Scientist: The target is a 2Fe-2S iron-sulfur cluster-binding protein from Mycobacterium sp.

Target sequence: MSRTVSVEPAGVVIELEPGENLLRAAQRCGYRWPTVCNGNAECGVCVAQVVSGFENCSEIASLERERIVALNKPVDGKARLACQLQIKGPITVHRRGVRLRAAADVDQTDA

Starting minibinder: NEFEDLEYKIYKIKLKIDGKLVMDVEGYIEEIYREGDYIYIRLRYKTKYGEGEVEFDFKNFEFIRKDNIVIIKDKYKTLIFELIQ

Folding the sequences together gives this model.
């Protein structure tokens, strides 16, 4: 089916293209996804929690796994780095701080 | 309270993972608390890529608070806060 990521709690929906990771897709669609390394997989800031659709997630490579461990997250497939995550079908993730960056940035109501 | 007066102050914030500097931003602590051998901390920060939010868990941590510097460290990572005056 479609490659969609539903992001809680904001209720954002992001469509990924084949081979595209979640961070790139979010940026392409005009969303601000928290990051400081802009996709280098070094900082772990882009981490999100997969809530459903685990079978649709790409396999986790050793570098991503090492960062998940450093973040003190379980290595159970639920914690994923958005800059490393591709999908083949719909998933839902939990990640605070994802929001539309366009004109709405000035009119922010979230923390 | 070991976390007294830490929230909502402006810091230079650095994160090292396995000894490598991976975050160097300006921001503040939005929430911090201890639960047993864990510290939970949530930050808001700014970079050239815009405003962001991140949370970290530290397990079996060291917590050092001296002068204008706060350090939270565990086996894998060190988070350093330097108060901006």
């Amino acid at each position: 089916m479609s490659r969609t990521v539903s992001v809680e709690p904001a209720g954002v929906v992001i469509e990924l293209e084949p081979g595209e990771n979640l961070l790139r897709a979010a940026q392409r669609c005009g969303y601000r996804w928290p990051t400081v390394c802009n996709g280098n997989a070094e900082c772990g800031v882009c981490v999100a929690q997969v809530v459903s659709g685990f079978e649709n997630c790409s396999e986790i490579a050793s570098l991503e796994r090492e960062r998940i461990v450093a973040l003190n997250k379980p290595v159970d497939g639920k914690a994923r780095l958005a800059c490393q995550l591709q999908i083949k079908g719909p998933i839902t993730v939990h990640r605070r701080g994802v929001r539309l960056r366009a004109a709405a940035d000035v009119d922010q109501t979230d923390a | 309270n070991e976390f007294e007066d830490l929230e909502y102050k402006i810091y230079k914030i650095k994160l090292k993972i396995d000894g490598k500097l991976v975050m160097d931003v300006e921001g503040y602590i939005e929430e911090i608390y201890r639960e047993g051998d864990y510290i939970y901390i949530r930050l808001r920060y700014k970079t050239k890529y815009g405003e962001g939010e991140v949370e970290f868990d530290f397990k079996n941590f060291e917590f050092i608070r001296k002068d204008n510097i706060v350090i939270i460290k565990d086996k894998y990572k060190t988070l350093i806060f330097e108060l901006i005056q």

Colleague: All the structures and outcomes here are computed predictions, not measurements.

Scientist: Is the binder mutant Y49->Q + E55->W + K77->V predicted to be stronger or weaker than the starting design?

Colleague: Much weaker, with no reliable placement on the target. Originally, loop residue Y49 rests against target N38, E55 in strand 4 has no steady partner, and K77 in strand 7 hydrogen-bonds to the backbone of target A70. Valine cannot make that side-chain bond, but any of the swaps could be responsible.

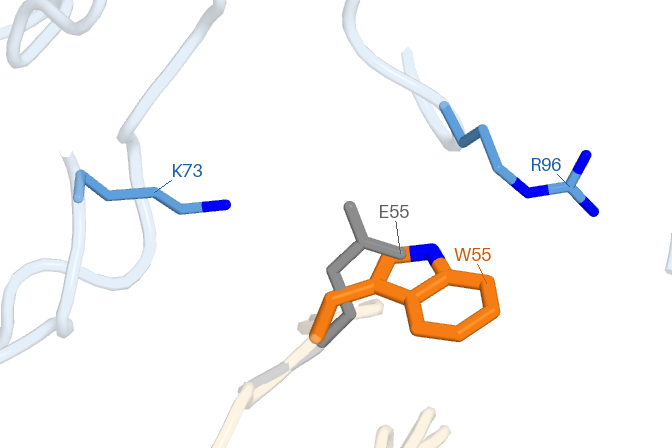
E55->W laid onto the earlier pose near target K73 and R96, with the old side chain gray, the new one orange and target residues blue. Throughout, dashed lines are the polar contacts of just the one model drawn; the text counts only contacts that most of the models share.

Scientist: Would you keep M23->V + Y76->D or drop it?

Colleague: Drop it; predicted binding suffers badly, and the pose becomes uncertain. M23 in strand 2 normally covers target V36, while loop residue Y76 lies against V69 and A70 on a target helix. Shortening one and charging the other probably takes away nonpolar contact at both sites.

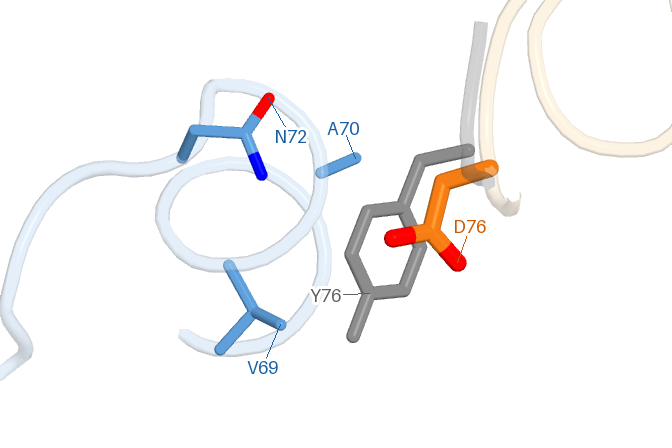
Y76->D beside target V69, A70 and N72.

Scientist: Is Y45->L + K77->H predicted to bind more strongly?

Colleague: No, it appears far weaker, and no trustworthy complex emerges. Y45 in strand 3 touches target V36 and hydrogen-bonds to the backbone of target T35. Leucine lacks both its ring and its hydroxyl, and histidine may not reach target A70 as lysine does.

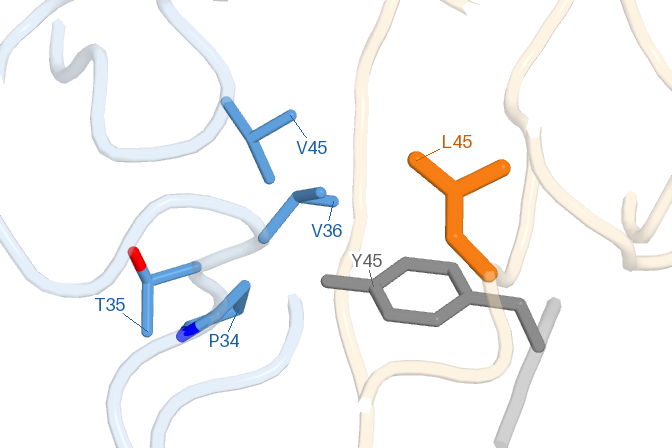
Y45->L near target P34, T35, V36 and V45.

Scientist: Which does the prediction make R44->E + Y49->E, stronger or weaker?

Colleague: Stronger, so it becomes the running best. Position 44 in strand 3 has no steady contact before or after. Position 49 leaves target N38 and just brushes target R32. Those contacts explain little, though a more negative binder may suit this arginine-rich part of the target.

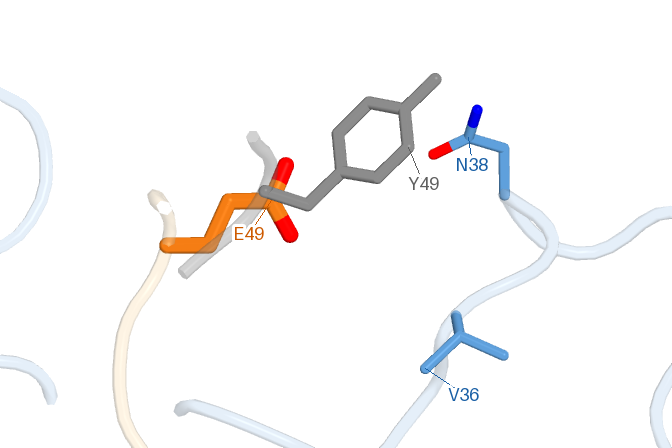
Y49->E with target V36 and N38.

Scientist: Keep or drop M23->K + F56->I?

Colleague: Drop it; modelled binding falls sharply, with no dependable pose. In the running best, M23 meets target V36, and F56 in strand 4 meets target L71. A charge at one nonpolar contact and a smaller side chain at the other could both hurt.

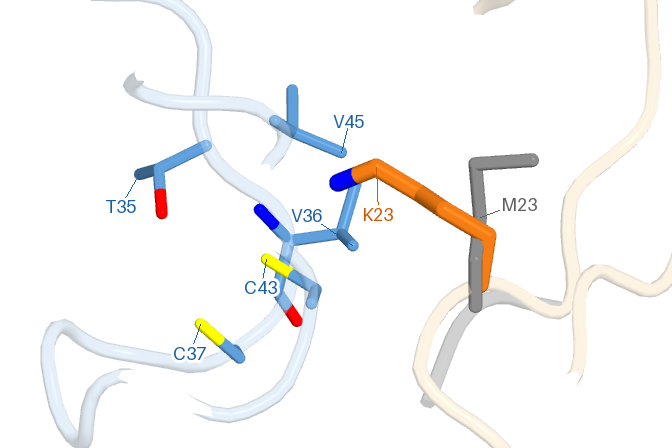
M23->K laid onto the earlier pose near target V36, C43 and V45.

Scientist: Does D18->Y + G52->D + V54->T improve predicted binding?

Colleague: Yes, and all three swaps carry forward. Loop position 18 trades a salt bridge with target R67 for contact with target E66 and A70, including a hydrogen bond to the E66 backbone. In strand 4, G52 only grazed target R32, whereas D52 forms salt bridges with target R32 and R99 and touches P34. T54 keeps valine's contact with target V45, and binder T47 gains a hydrogen bond to target R32. An acid between arginines is a plausible gain, though the credit can't be divided.

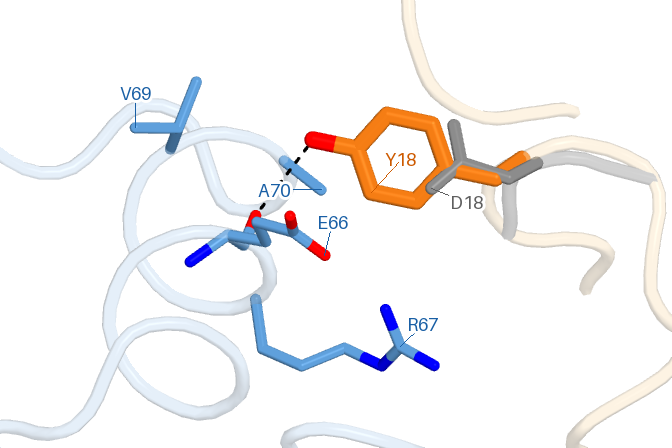
D18->Y beside target E66, R67, V69 and A70.

Scientist: Is V22->A + D52->W expected to be stronger or weaker than the running best?

Colleague: Far weaker. In strand 2, A22 still reaches target C43 but loses E42. W52 lies against target R32, W33 and P34, but without the salt bridges. Binder E51 and E53 also lose backbone hydrogen bonds to target R99 and R95, so the bulky ring may unsettle strand 4.

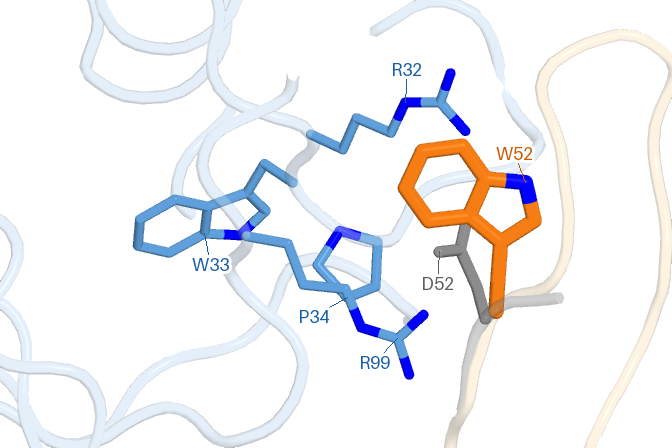
D52->W among target R32, W33, P34 and R99.

Scientist: Would you keep V22->A + Y45->H?

Colleague: No; predicted binding drops steeply. A22 again loses target E42, and H45 hardly reaches target V36. Even the unchanged D52 loses its salt bridge to target R99. Smaller side chains here may loosen the wider interface.

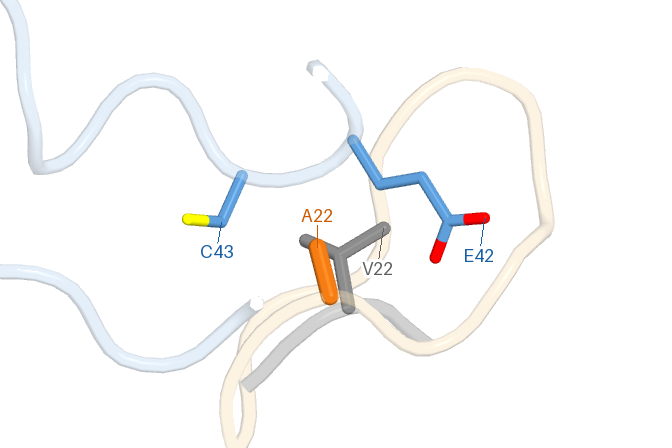
V22->A next to target E42 and C43.

Scientist: Is Y18->S + D52->N + F56->S predicted to bind more strongly?

Colleague: No, much more weakly. Neither serine holds a steady contact, so the rings' contacts with target E66, A70 and L71 disappear. N52 hydrogen-bonds to target R32 but, being neutral, forms no salt bridges. Binder T54 also comes away from target V45.

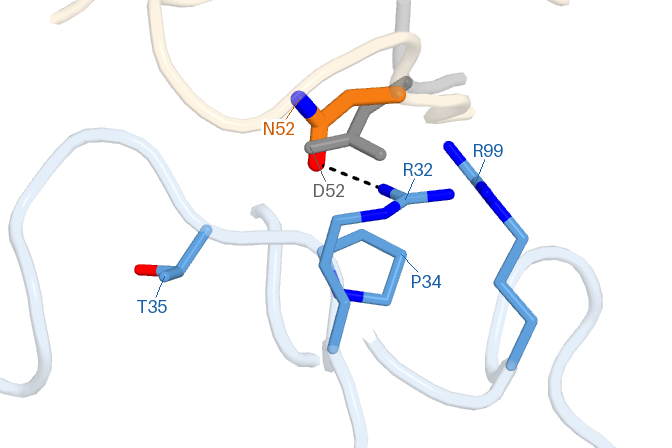
D52->N near target R32, P34, T35 and R99.

Scientist: Where does the prediction put V25->L + E49->D + D52->Y, stronger or weaker?

Colleague: Weaker. L25 in strand 2 makes fuller contact with target V36. But in the running best, E49 has a salt bridge to target R101 and a backbone hydrogen bond to target R32, and the shorter D49 only skims both. Y52 behaves like the tryptophan, covering target R32, W33 and P34 while the salt bridges and neighboring backbone bonds vanish. Extra surface apparently doesn't replace them.

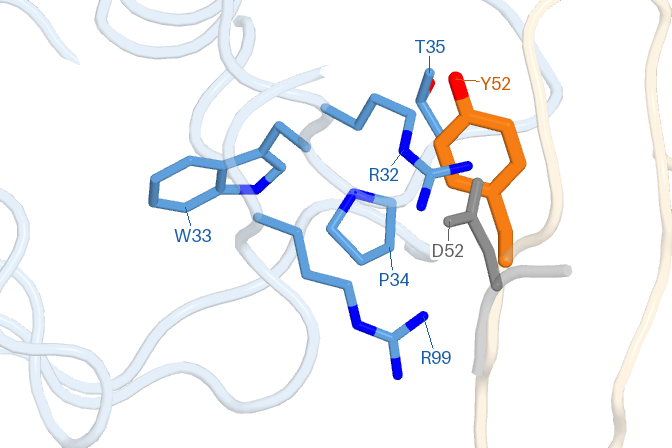
D52->Y among target R32, W33, P34 and R99.

Scientist: Keep or drop L15->V + D57->E?

Colleague: Drop it; computed binding is far poorer, and the binder has no convincing placement. L15 in strand 1 only grazes target C43. D57 in strand 4 has a backbone hydrogen bond to target N72 and a salt bridge to target K73. Both swaps are conservative, and these contacts don't explain such a large loss.

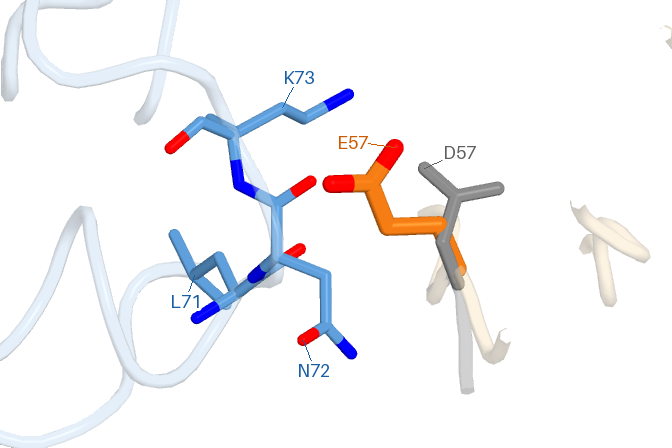
D57->E laid onto the earlier pose near target L71, N72 and K73.

Scientist: Does M23->F + Y76->M raise predicted affinity?

Colleague: No, it lowers it greatly. F23 touches target V45 as well as V36, and M76 still meets target V69 and A70. Binder Y18 loses its hydrogen bond to target E66, but the contacts hardly account for the drop. Perhaps shape matters here as well as nonpolar character.

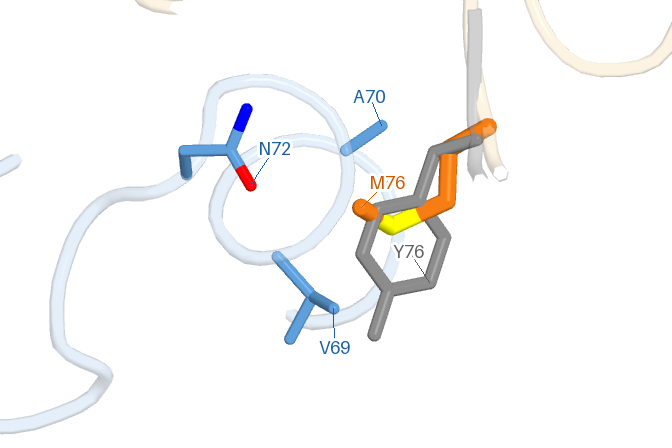
Y76->M beside target V69, A70 and N72.

Scientist: Is Y18->H + Y45->F modelled as stronger or weaker?

Colleague: Neither; it comes out about equal, and the running best stays. H18 loses the bond to target E66 and only brushes target R67 and A70, while binder I17 picks up contact with R67. F45 keeps the contact with target V36, suggesting that the hydroxyl at 45 is dispensable.

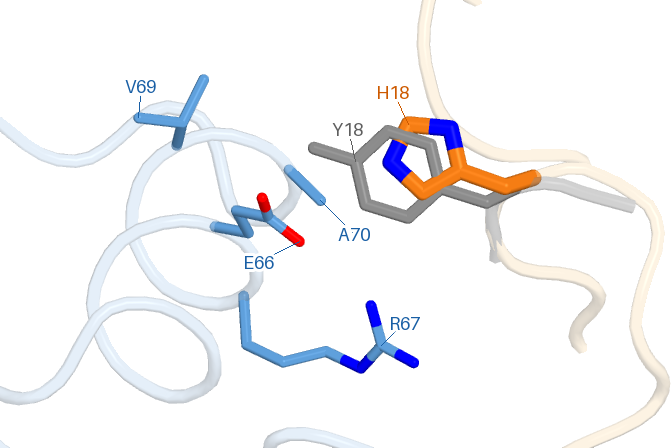
Y18->H beside target E66, R67, V69 and A70.

Scientist: Would you keep M23->F + R42->K + E51->D?

Colleague: No; predicted binding suffers. F23 again reaches target V36 and V45. In strand 3, K42 avoids the close approach of like charges between binder R42 and target R96. In strand 4, D51 keeps the backbone bond to target R99 and adds one to R32. Yet binder E53 loses target R95 and R96, and D57 loses its salt bridge to target K73, which may outweigh those gains.

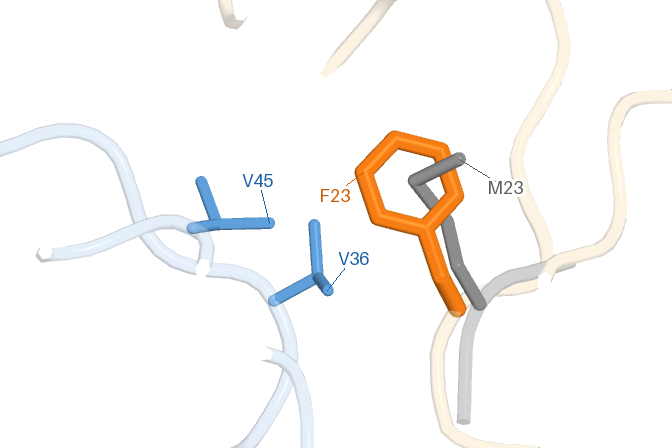
M23->F against target V36 and V45.

Scientist: Is L15->R + K20->Y expected to bind more strongly?

Colleague: No, far more weakly, with no credible pose. Tyrosine removes the salt bridge between K20 in strand 2 and target E42, and arginine puts a charge where leucine sat near target C43. Both mutants changing L15 lose their pose, so it might support the binder's own fold.

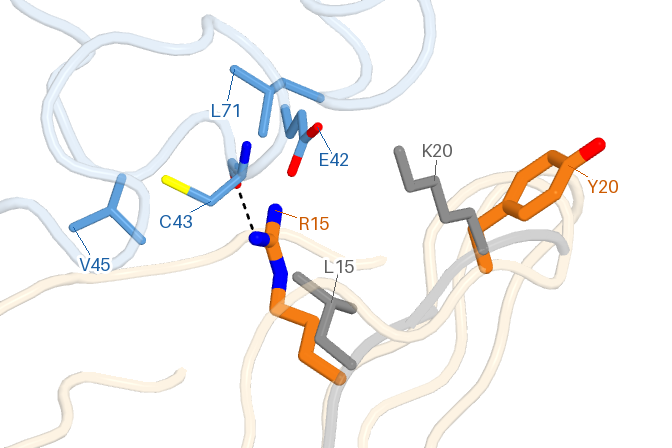
L15->R + K20->Y near target E42, C43, V45 and L71.

Scientist: Stronger or weaker, by prediction, for V22->A + D52->N?

Colleague: Much weaker. A22 keeps only target C43, and N52 gives up the salt bridges for glancing contact with target P34 and T35. The backbone bonds to target R95 and R99 go too. Asparagine is close to aspartate in size, which points to charge mattering, although V22->A accompanies a large loss wherever it appears.

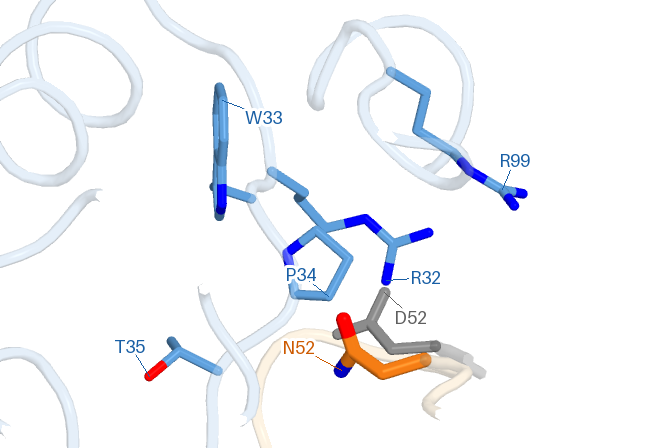
D52->N near target R32, P34, T35 and R99.

Scientist: Keep or drop E49->D + G50->S?

Colleague: Either way; predicted binding hardly shifts, so the running best stands. D49 forms a salt bridge with target R32 instead of R101, but sits near the like charge of target D105. In the same loop, S50 adds a hydrogen bond to target R99, while binder T47 loses its bond to target R32. These changes may cancel.

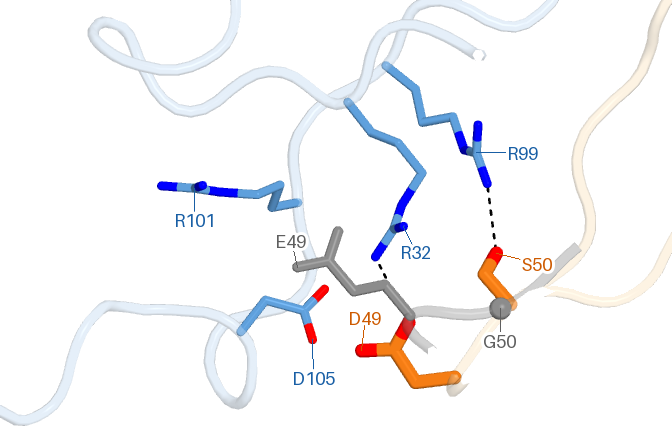
E49->D + G50->S near target R32, R99, R101 and D105.

Scientist: Is Y45->W + D57->Q predicted to bind more strongly?

Colleague: Yes, and it becomes the running best. W45 spans target V36 and V45, where tyrosine reached only V36. Q57 gives up the salt bridge with target K73 but lies against target N72 and hydrogen-bonds to its backbone. Binder E49 shifts its backbone bond from target R32 to R99, while Y18 and T47 lose their hydrogen bonds. Broader nonpolar coverage may explain the gain, though neither swap appears alone.

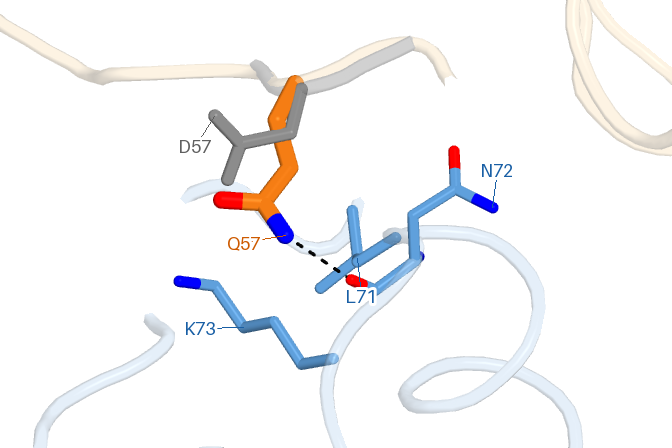
D57->Q beside target L71, N72 and K73.

Scientist: Which design is best overall?

Colleague: That one, carrying D18->Y + R44->E + Y45->W + Y49->E + G52->D + V54->T + D57->Q. It is predicted to bind far better than the start, with a confidently modelled interface.

Its sequence: NEFEDLEYKIYKIKLKIYGKLVMDVEGYIEEIYREGDYIYIRLEWKTKEGEDETEFQFKNFEFIRKDNIVIIKDKYKTLIFELIQ

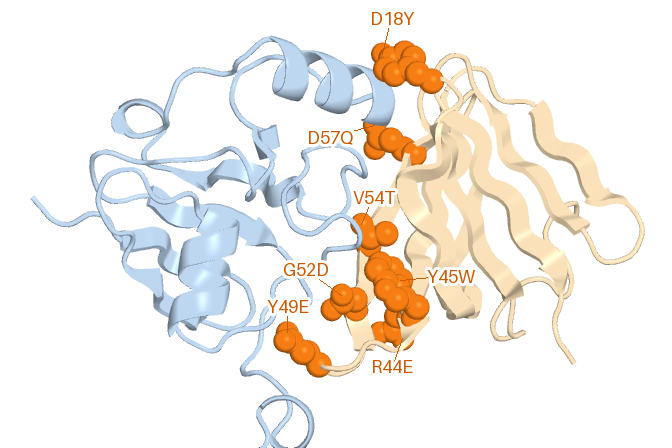
The final complex, with the target pale blue, the binder pale orange and side chains that differ from the start as orange spheres.

Scientist: So what does this target want from a binder?

Colleague: The predictions favor acids facing its arginines: D52 between target R32 and R99, with E49 nearby. Alongside them, binder E51 and E53 hold target R99 and R95 through backbone hydrogen bonds, and K20 pairs with target E42.

They also favor well-fitted nonpolar cover over target V36, C43 and V45, from binder V22, M23 and a large aromatic at 45, with T54 beside them. Along the target helix, binder rings at 18, 56 and 76 meet E66, V69, A70 and L71, though histidine seems tolerable at 18. Binder Q57 and K77 add hydrogen bonds around target N72 and A70.

Since the swaps come in groups, the warnings are inferences. The predictions argue against neutral or bulky replacements for D52, shrinking V22 or F56, and changing L15, M23, Y76 or K77. Added contact is not enough in itself, since aromatics at 23 and 52 touch more of the target yet appear only in mutants predicted to be weaker.